# Fitting a nanobody to the strand and helix of a bacterial transferase

The surface this nanobody covered on its target, a bacterial transferase, had two main parts: a valine-rich beta strand near the start of the chain, and a neighbouring helix lined with leucines and glutamates. The structures were computed, and calculation rather than experiment decided whether each mutation strengthened binding, weakened it or left it alone.

Target sequence: MELADVVVTRGGANTIFELLAMAKLHLIVPLGREASRGDQIENAAYFVQKGYAEELQESDLTLESLEEKLSHLLSHKDQYQASMKASTELKSLADFYDLLRKDLA

Starting nanobody: QVQLQESGGGLVQAGGSLRLSCAASGFTSDEYIDGWYRQAPGKEREFVAWITTGDITYYADSVKGRFTISRDNAKNTVYLQMNSLKPEDTAVYYCARLPRRGELWYLYWGQGTQVTVSS

In silico complex, binder last:
Amino acid sequence: MELADVVVTRGGANTIFELLAMAKLHLIVPLGREASRGDQIENAAYFVQKGYAEELQESDLTLESLEEKLSHLLSHKDQYQASMKASTELKSLADFYDLLRKDLA
Amino acid sequence: QVQLQESGGGLVQAGGSLRLSCAASGFTSDEYIDGWYRQAPGKEREFVAWITTGDITYYADSVKGRFTISRDNAKNTVYLQMNSLKPEDTAVYYCARLPRRGELWYLYWGQGTQVTVSS
Repeated sequence: MELADVVVTRGGANTIFELLAMAKLHLIVPLGREASRGDQIENAAYFVQKGYAEELQESDLTLESLEEKLSHLLSHKDQYQASMKASTELKSLADFYDLLRKDLA
Repeated sequence: QVQLQESGGGLVQAGGSLRLSCAASGFTSDEYIDGWYRQAPGKEREFVAWITTGDITYYADSVKGRFTISRDNAKNTVYLQMNSLKPEDTAVYYCARLPRRGELWYLYWGQGTQVTVSS
């Protein structure tokens, strides 16, 4: 089992849904719109709005801001994990994959 | 099988000094942030200091000017020199490493070492 207490990620959909499924504490530093079509920024905003994660925009990224966000996550770990465990997105994602398997069978 | 192992804790009089060490093993990334956190009884773990592989440092306000974080790359070891110790510095001190693995960064903790500062 991975012993990491927190994960920092760029916010790709597959990654953040895996972290959500594991209720793994995470900080999202999304790629800017010039590096993506803004999908990672939108994913991060949605996860923050739902209480699953924190975000830190790349334009605001410093050693200080990174530390502040990690400390915030650590001090509110139970709240973030409770939100992730109560998430309905995991059911929706599982339903989607089930539909794909049935269609391909 | 990554491991962080702290050493150097102990009992010291107020105004004294201690030097903590943290040996890292099993890490494969050459890009990481090392740091120290501390946790006093009944309190949440709090940030003390960070150092990057480029030797950029960052300190909590409560320890600036008294504590110095440093690193010996050859020994894969990070240090915390603690001077002018106060009773409020009493805590379990945890080494931390945030290595990069691909596009992800992972926060790992050591086992902790007790520092007790008597008045």

Numbering runs sequentially along each chain, not by an antibody scheme. In the starting model, the nanobody's third binding loop, CDR3, lay along the target strand from Ala4 to Thr9, while its CDR2 covered the target helix around Leu63 and Glu67. Each round applied mutations to the incumbent, the best design up to that point.

## Round 1: Y32E/T53E/P99A

The nanobody's Tyr32, Thr53 and Pro99, one in each CDR, had no lasting contact with the target. Replacing all three left predicted affinity about the same, and the starting design remained the incumbent.

The new residues also stayed off the target. Nanobody Ile33 picked up target Leu63, while nanobody Trp50 lost its contacts with target Leu63, Leu66 and Leu70.

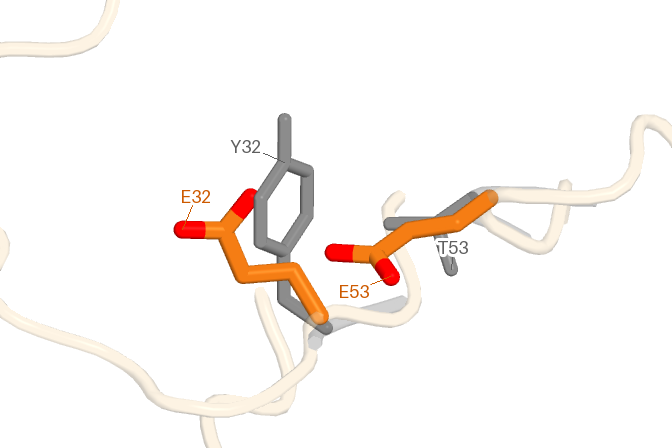
Y32E and T53E, with old side chains in gray and new ones in orange; target residues, blue in close-ups, are too distant to appear here. Each close-up shows one of several predicted models, with close polar atoms joined by dashes; the discussion ignores those that don't recur across predictions.

## Round 2: T52N

Thr52 in CDR2, which rested against target Leu63, became asparagine. The variant was predicted to bind much more weakly, and it could not be placed reliably on the target. Threonine's methyl group may suit the leucine better than a polar amide does.

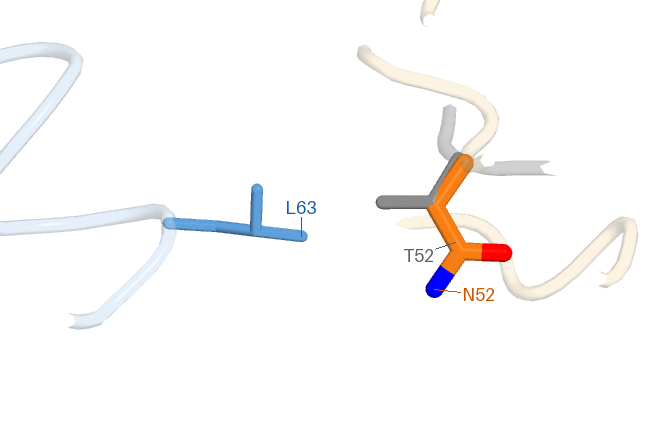
T52N beside target Leu63.

## Round 3: Y106R/L107I/Y108R

In CDR3, Tyr106 touched target Ala4 and Val7, Leu107 made backbone hydrogen bonds with target Asp5 and Val6, and Tyr108 touched target Leu3 and Ala4. Mutating them together brought a large predicted loss.

No dependable bound structure emerged. Two arginines probably made poor partners for this nonpolar patch, though their effect could not be separated from that of L107I.

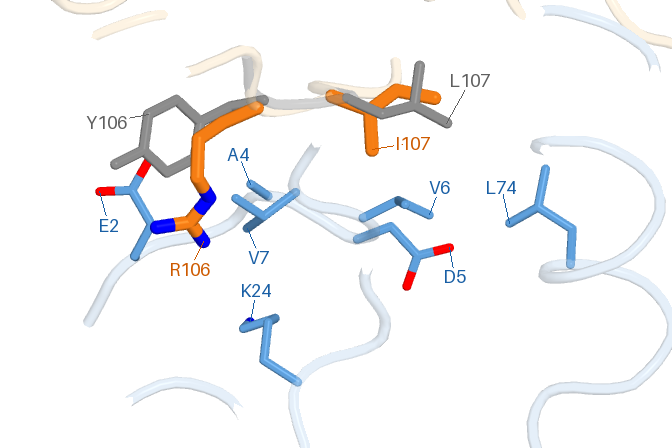
L107I and Y106R laid onto the incumbent's pose, near target Ala4, Asp5, Val6 and Val7.

## Round 4: W50M/L104V/L107I

Trp50 in CDR2 spanned target Leu63, Leu66, Glu67 and Leu70. In CDR3, Leu104 met target Val7, Thr9 and Thr15, and Leu107 lay against target Val6. With all three replaced, predicted affinity was far lower and the binding geometry uncertain. Losing the broad tryptophan ring was one plausible cause, but the strand contacts were altered at the same time.

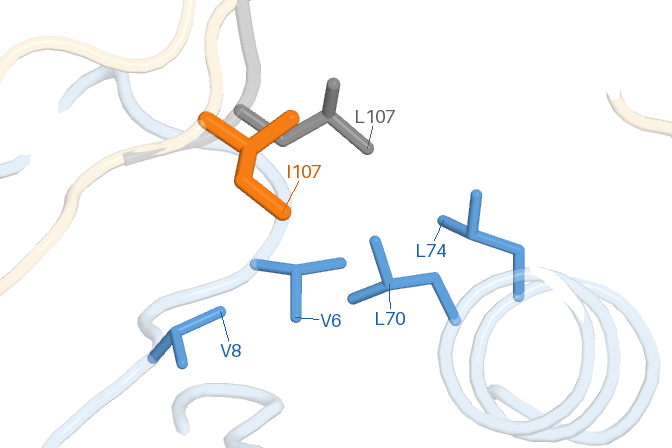
L107I with target Val6, Val8, Leu70 and Leu74.

## Round 5: R101E

This mutation reversed the charge of Arg101, a CDR3 residue with no stable partner on the target. Predicted binding was essentially unchanged, so the incumbent stayed. The glutamate found no partner either, suggesting that charge mattered little here.

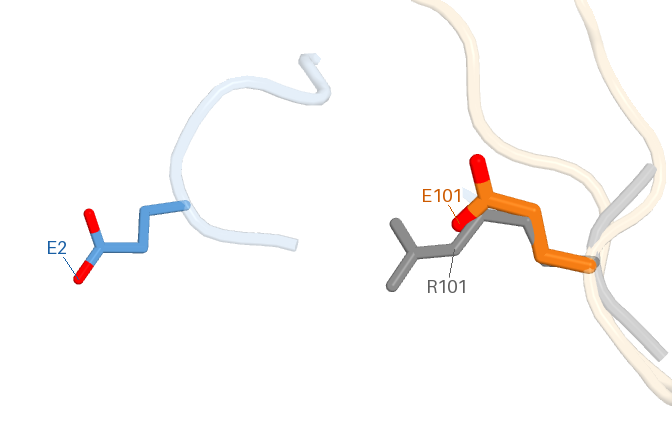
R101E with target Glu2.

## Round 6: L98Y

Leu98 in CDR3 only grazed target Val8, Leu66 and Leu70, where strand and helix meet. Tyrosine in its place produced a large predicted loss, with no convincing model of the complex. The space between the proteins may have been too tight for the ring and its hydroxyl.

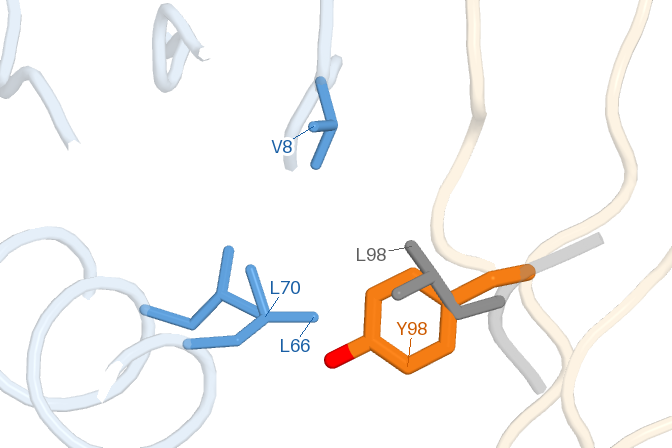
L98Y facing target Val8, Leu66 and Leu70.

## Round 7: T52R

Nanobody Thr52, the neighbour of target Leu63, now became arginine. The design was predicted to bind more weakly, and its placement was unresolved. The loss was milder than with the smaller asparagine, so bulk alone seemed an unlikely cause. Both mutations removed a compact, partly nonpolar contact.

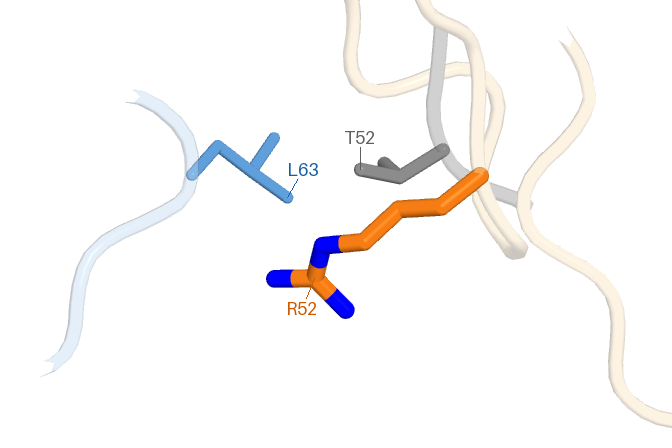
T52R next to target Leu63.

## Round 8: Y58D

Tyr58 in CDR2 lay across target Leu63, Glu64 and Glu67. With aspartate there, predicted affinity was much lower, and no clear binding mode remained. The mutation probably stripped cover from the leucine while bringing a negative charge close to two glutamates.

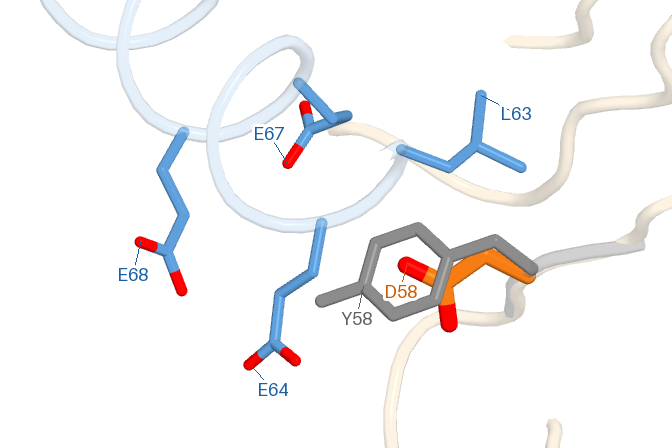
Y58D laid onto the incumbent's pose, with target Leu63, Glu64, Glu67 and Glu68.

## Round 9: W105V

Trp105 in CDR3 leaned on target Val8 and hydrogen-bonded to it, backbone to backbone. Changing it to valine caused a large predicted loss and left the complex poorly defined. Valine can make the same backbone bond, so the large tryptophan side chain was probably what mattered.

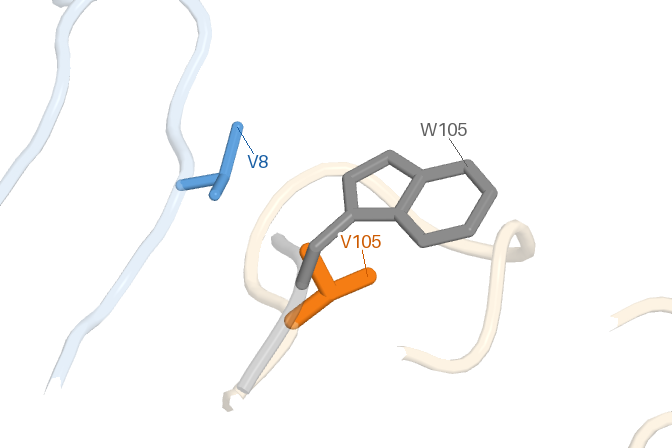
W105V beside target Val8.

## Round 10: I56S

Ile56, another CDR2 residue against target Leu63, became serine. Predicted affinity held about level, and the mutation was not kept. Serine only brushed the leucine, which suggested that this particular contact was dispensable.

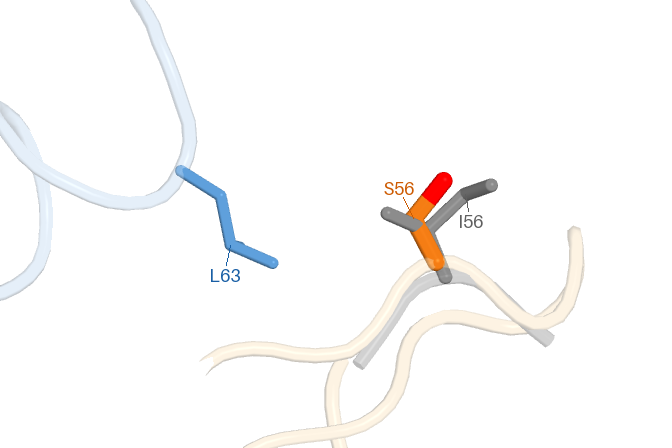
I56S near target Leu63.

## Round 11: L98D

Nanobody Leu98, in light contact with target Val8, Leu66 and Leu70, was changed to aspartate. This variant was predicted to bind far more weakly and had no trustworthy position on the target. Burying a charge among those side chains would probably be costly. Taken with L98Y, the result pointed to a need for a medium-sized nonpolar residue.

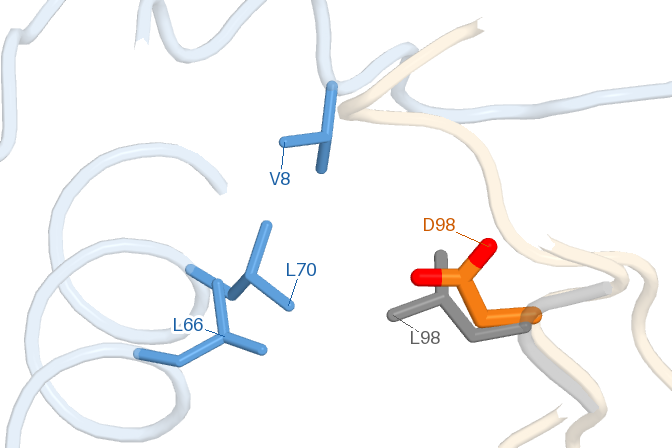
L98D laid onto the incumbent's pose, with target Val8, Leu66 and Leu70.

## Round 12: I56L/W105L/Y106F

Hydrophobic residues replaced nanobody Ile56, on target Leu63; nanobody Trp105, on target Val8; and nanobody Tyr106, on target Ala4 and Val7. The result was a predicted loss, without a reliable structure to inspect. Round 9 made the missing tryptophan the leading suspect, although Y106F could have contributed.

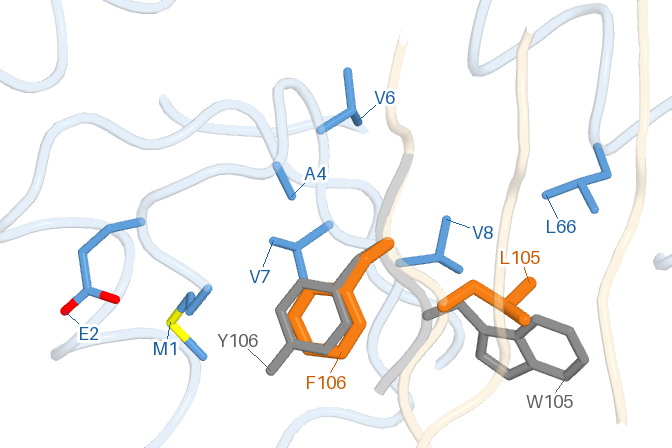
Y106F and W105L near target Met1, Ala4, Val7 and Val8.

## Round 13: Y106N

Nanobody Tyr106, which covered target Ala4 and Val7, was mutated alone to asparagine. Predicted affinity fell steeply, and the bound arrangement was left in doubt. A short polar amide presumably could not cover those nonpolar residues as the ring had.

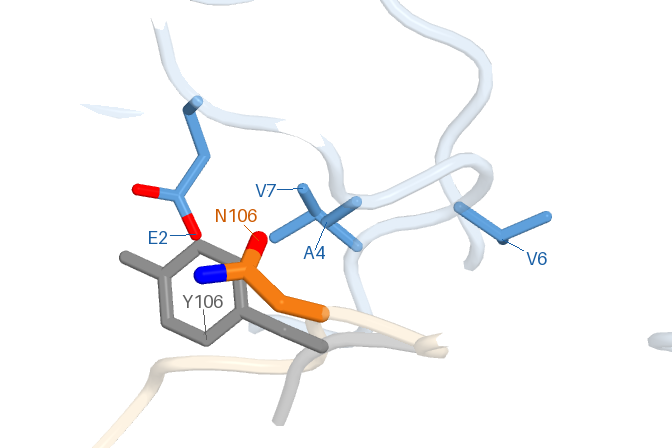
Y106N laid onto the incumbent's pose, with target Glu2, Ala4, Val6 and Val7.

## Round 14: Y58D/L104R/Y108R

Charges replaced three nanobody residues: Tyr58 on the target helix, Leu104 against target Val7, Thr9 and Thr15, and Tyr108 against target Leu3 and Ala4. A large predicted loss followed, with no settled pose. Y58D had done as much alone, so the round revealed little about either arginine.

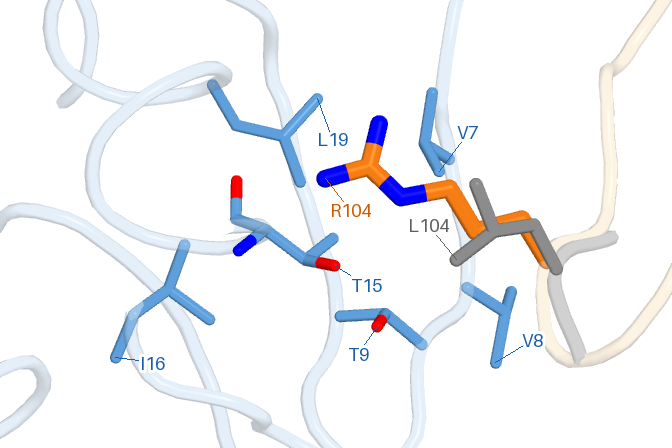
L104R laid onto the incumbent's pose, near target Val7, Thr9 and Thr15.

## Round 15: Y58L

Nanobody Tyr58, lying over target Leu63, Glu64 and Glu67, became leucine. The variant was predicted to bind more tightly and replaced the starting design as the incumbent.

Leucine touched the same residues, so the contacts did not readily explain the gain. It may have fitted better against the target's leucine and the nonpolar stems of its glutamates. Elsewhere, nanobody Glu103 reached target Arg10, and nanobody Leu104 drew back from target Thr15.

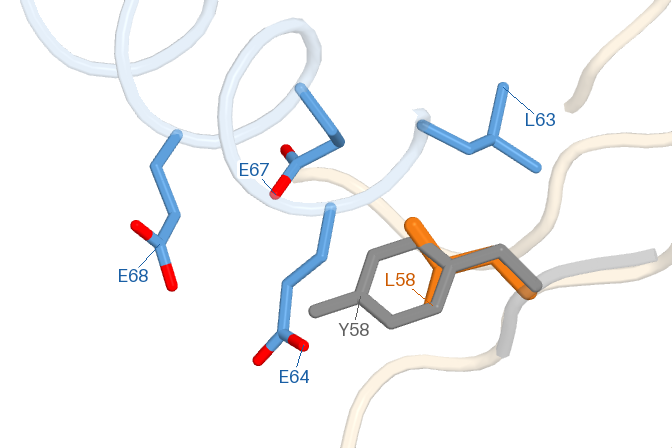
Y58L against target Leu63, Glu64, Glu67 and Glu68.

## Round 16: E103S/L104I/L107I

In the new incumbent's CDR3, Glu103 touched target Arg10, Leu104 touched target Thr9, and Leu107 paired with target Asp5 and Val6. The triple mutant had much lower predicted affinity.

Its Ile107 kept the backbone bonds and added a contact with target Leu70, but its Ser103 and Ile104 only skimmed the surface. Loosening that end of the loop may explain the loss. L107I could not be cleared, however, since every variant containing it had fared poorly.

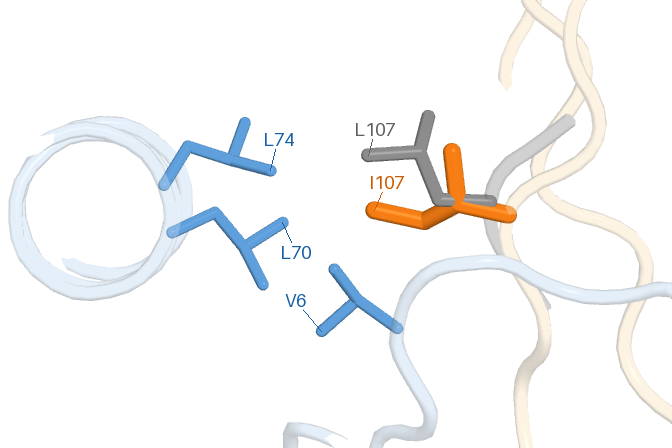
L107I with target Val6, Leu70 and Leu74.

## Round 17: I56L/L104N/Y106V

The incumbent's Ile56 made only glancing contact with target Leu63, its Leu104 sat against target Thr9, and its Tyr106 covered target Met1, Ala4 and Val7. Changing all three gave a predicted gain, and this variant became the incumbent.

Nanobody Leu56 settled against target Leu63, while nanobody Asn104 touched target Val7 and Thr9 and hydrogen-bonded to the latter. Nanobody Val106 kept only target Ala4, and the nanobody's Glu103 and Tyr108 lost target Arg10 and Leu3, respectively. The new hydrogen bond was a plausible contributor, but no mutation could be credited individually.

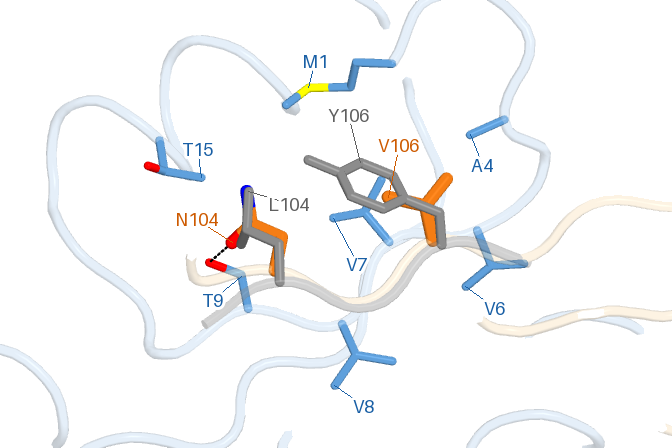
L104N and Y106V near target Met1, Ala4, Val7 and Thr9.

## Round 18: V106Y

Nanobody Val106, in contact with target Ala4, reverted to tyrosine. Predicted affinity was higher, and the reversion was carried forward.

The ring again covered target Met1, Ala4 and Val7, and nanobody Tyr108 regained target Leu3. Broader coverage likely explained the gain. It also implied that I56L, L104N or both had improved the previous round's design despite Y106V.

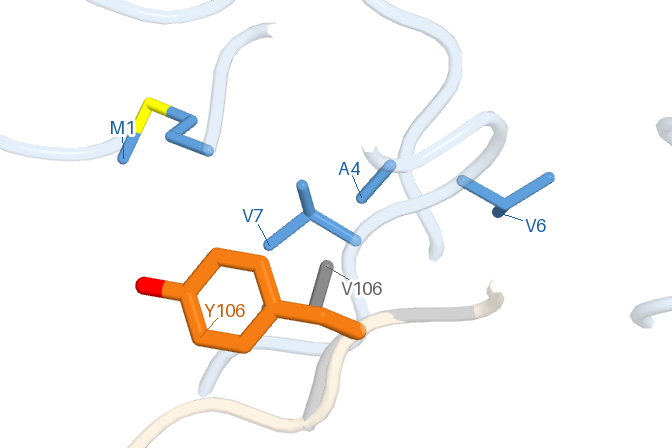
V106Y with target Met1, Ala4, Val6 and Val7.

## Round 19: T52W/L58E/N104F

The incumbent's Thr52 touched target Leu63, its Leu58 lay over target Leu63, Glu64 and Glu67, and its Asn104 hydrogen-bonded to target Thr9. With these replaced, the nanobody was predicted to bind much more weakly and could not be positioned with certainty. Crowding at position 52, charge repulsion at 58 and loss of the side-chain hydrogen bond at 104 were all possible causes.

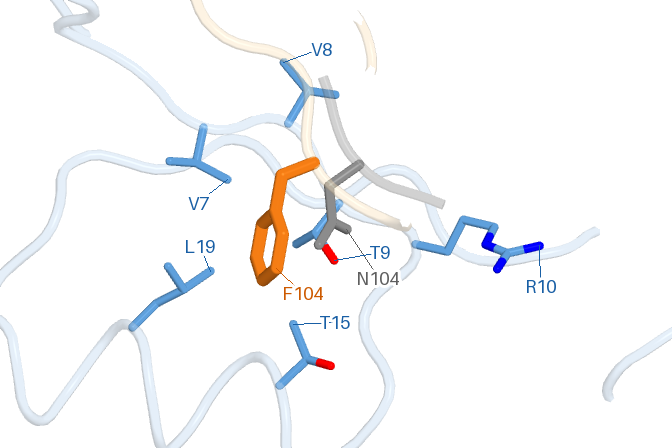
N104F near target Val7, Thr9, Arg10 and Thr15.

## What this target wants from a binder

The best design came from round 18. It carried I56L/Y58L/L104N and was predicted to bind much more tightly than the starting nanobody, with a confidently modelled interface.

Final nanobody: QVQLQESGGGLVQAGGSLRLSCAASGFTSDEYIDGWYRQAPGKEREFVAWITTGDLTLYADSVKGRFTISRDNAKNTVYLQMNSLKPEDTAVYYCARLPRRGENWYLYWGQGTQVTVSS

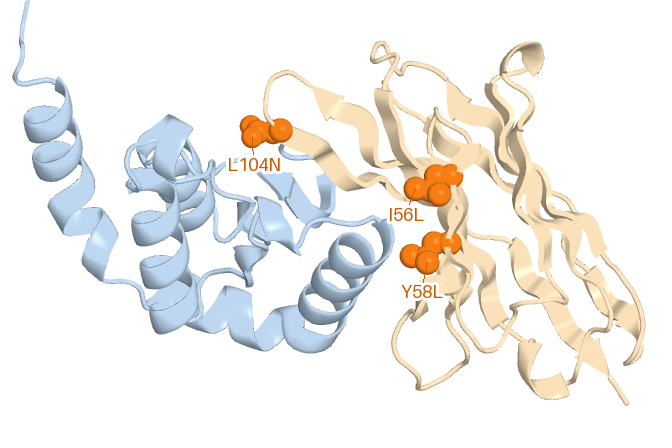
The whole final complex, with the target in pale blue, the nanobody in pale orange and the I56L/Y58L/L104N side chains as orange spheres.

Along the target strand, the predictions favored a CDR3 that paired backbone to backbone through its Trp105 and Leu107, with large aromatic side chains at positions 105 and 106. Asparagine at nanobody position 104 offered a hydrogen bond to target Thr9, although its benefit was never separated from that of I56L. The nanobody's Trp50, Leu107 and Tyr108 were changed only in combinations, all predicted losses, so keeping them was the cautious choice.

On the target helix, the predictions favored a mostly nonpolar CDR2 face around target Leu63, with a broad Trp50, a compact Thr52 and leucine at position 58. Nanobody position 56 was more forgiving, as was 101, which made no lasting contact. Between strand and helix, nanobody Leu98 outperformed both replacements despite its light contacts.

The predictions argued against acidic residues at nanobody position 58, beside the target's glutamates, and against a bulky ring or a negative charge at 98. They also disfavored longer polar side chains at 52, a smaller residue at 105 and a short polar one at 106.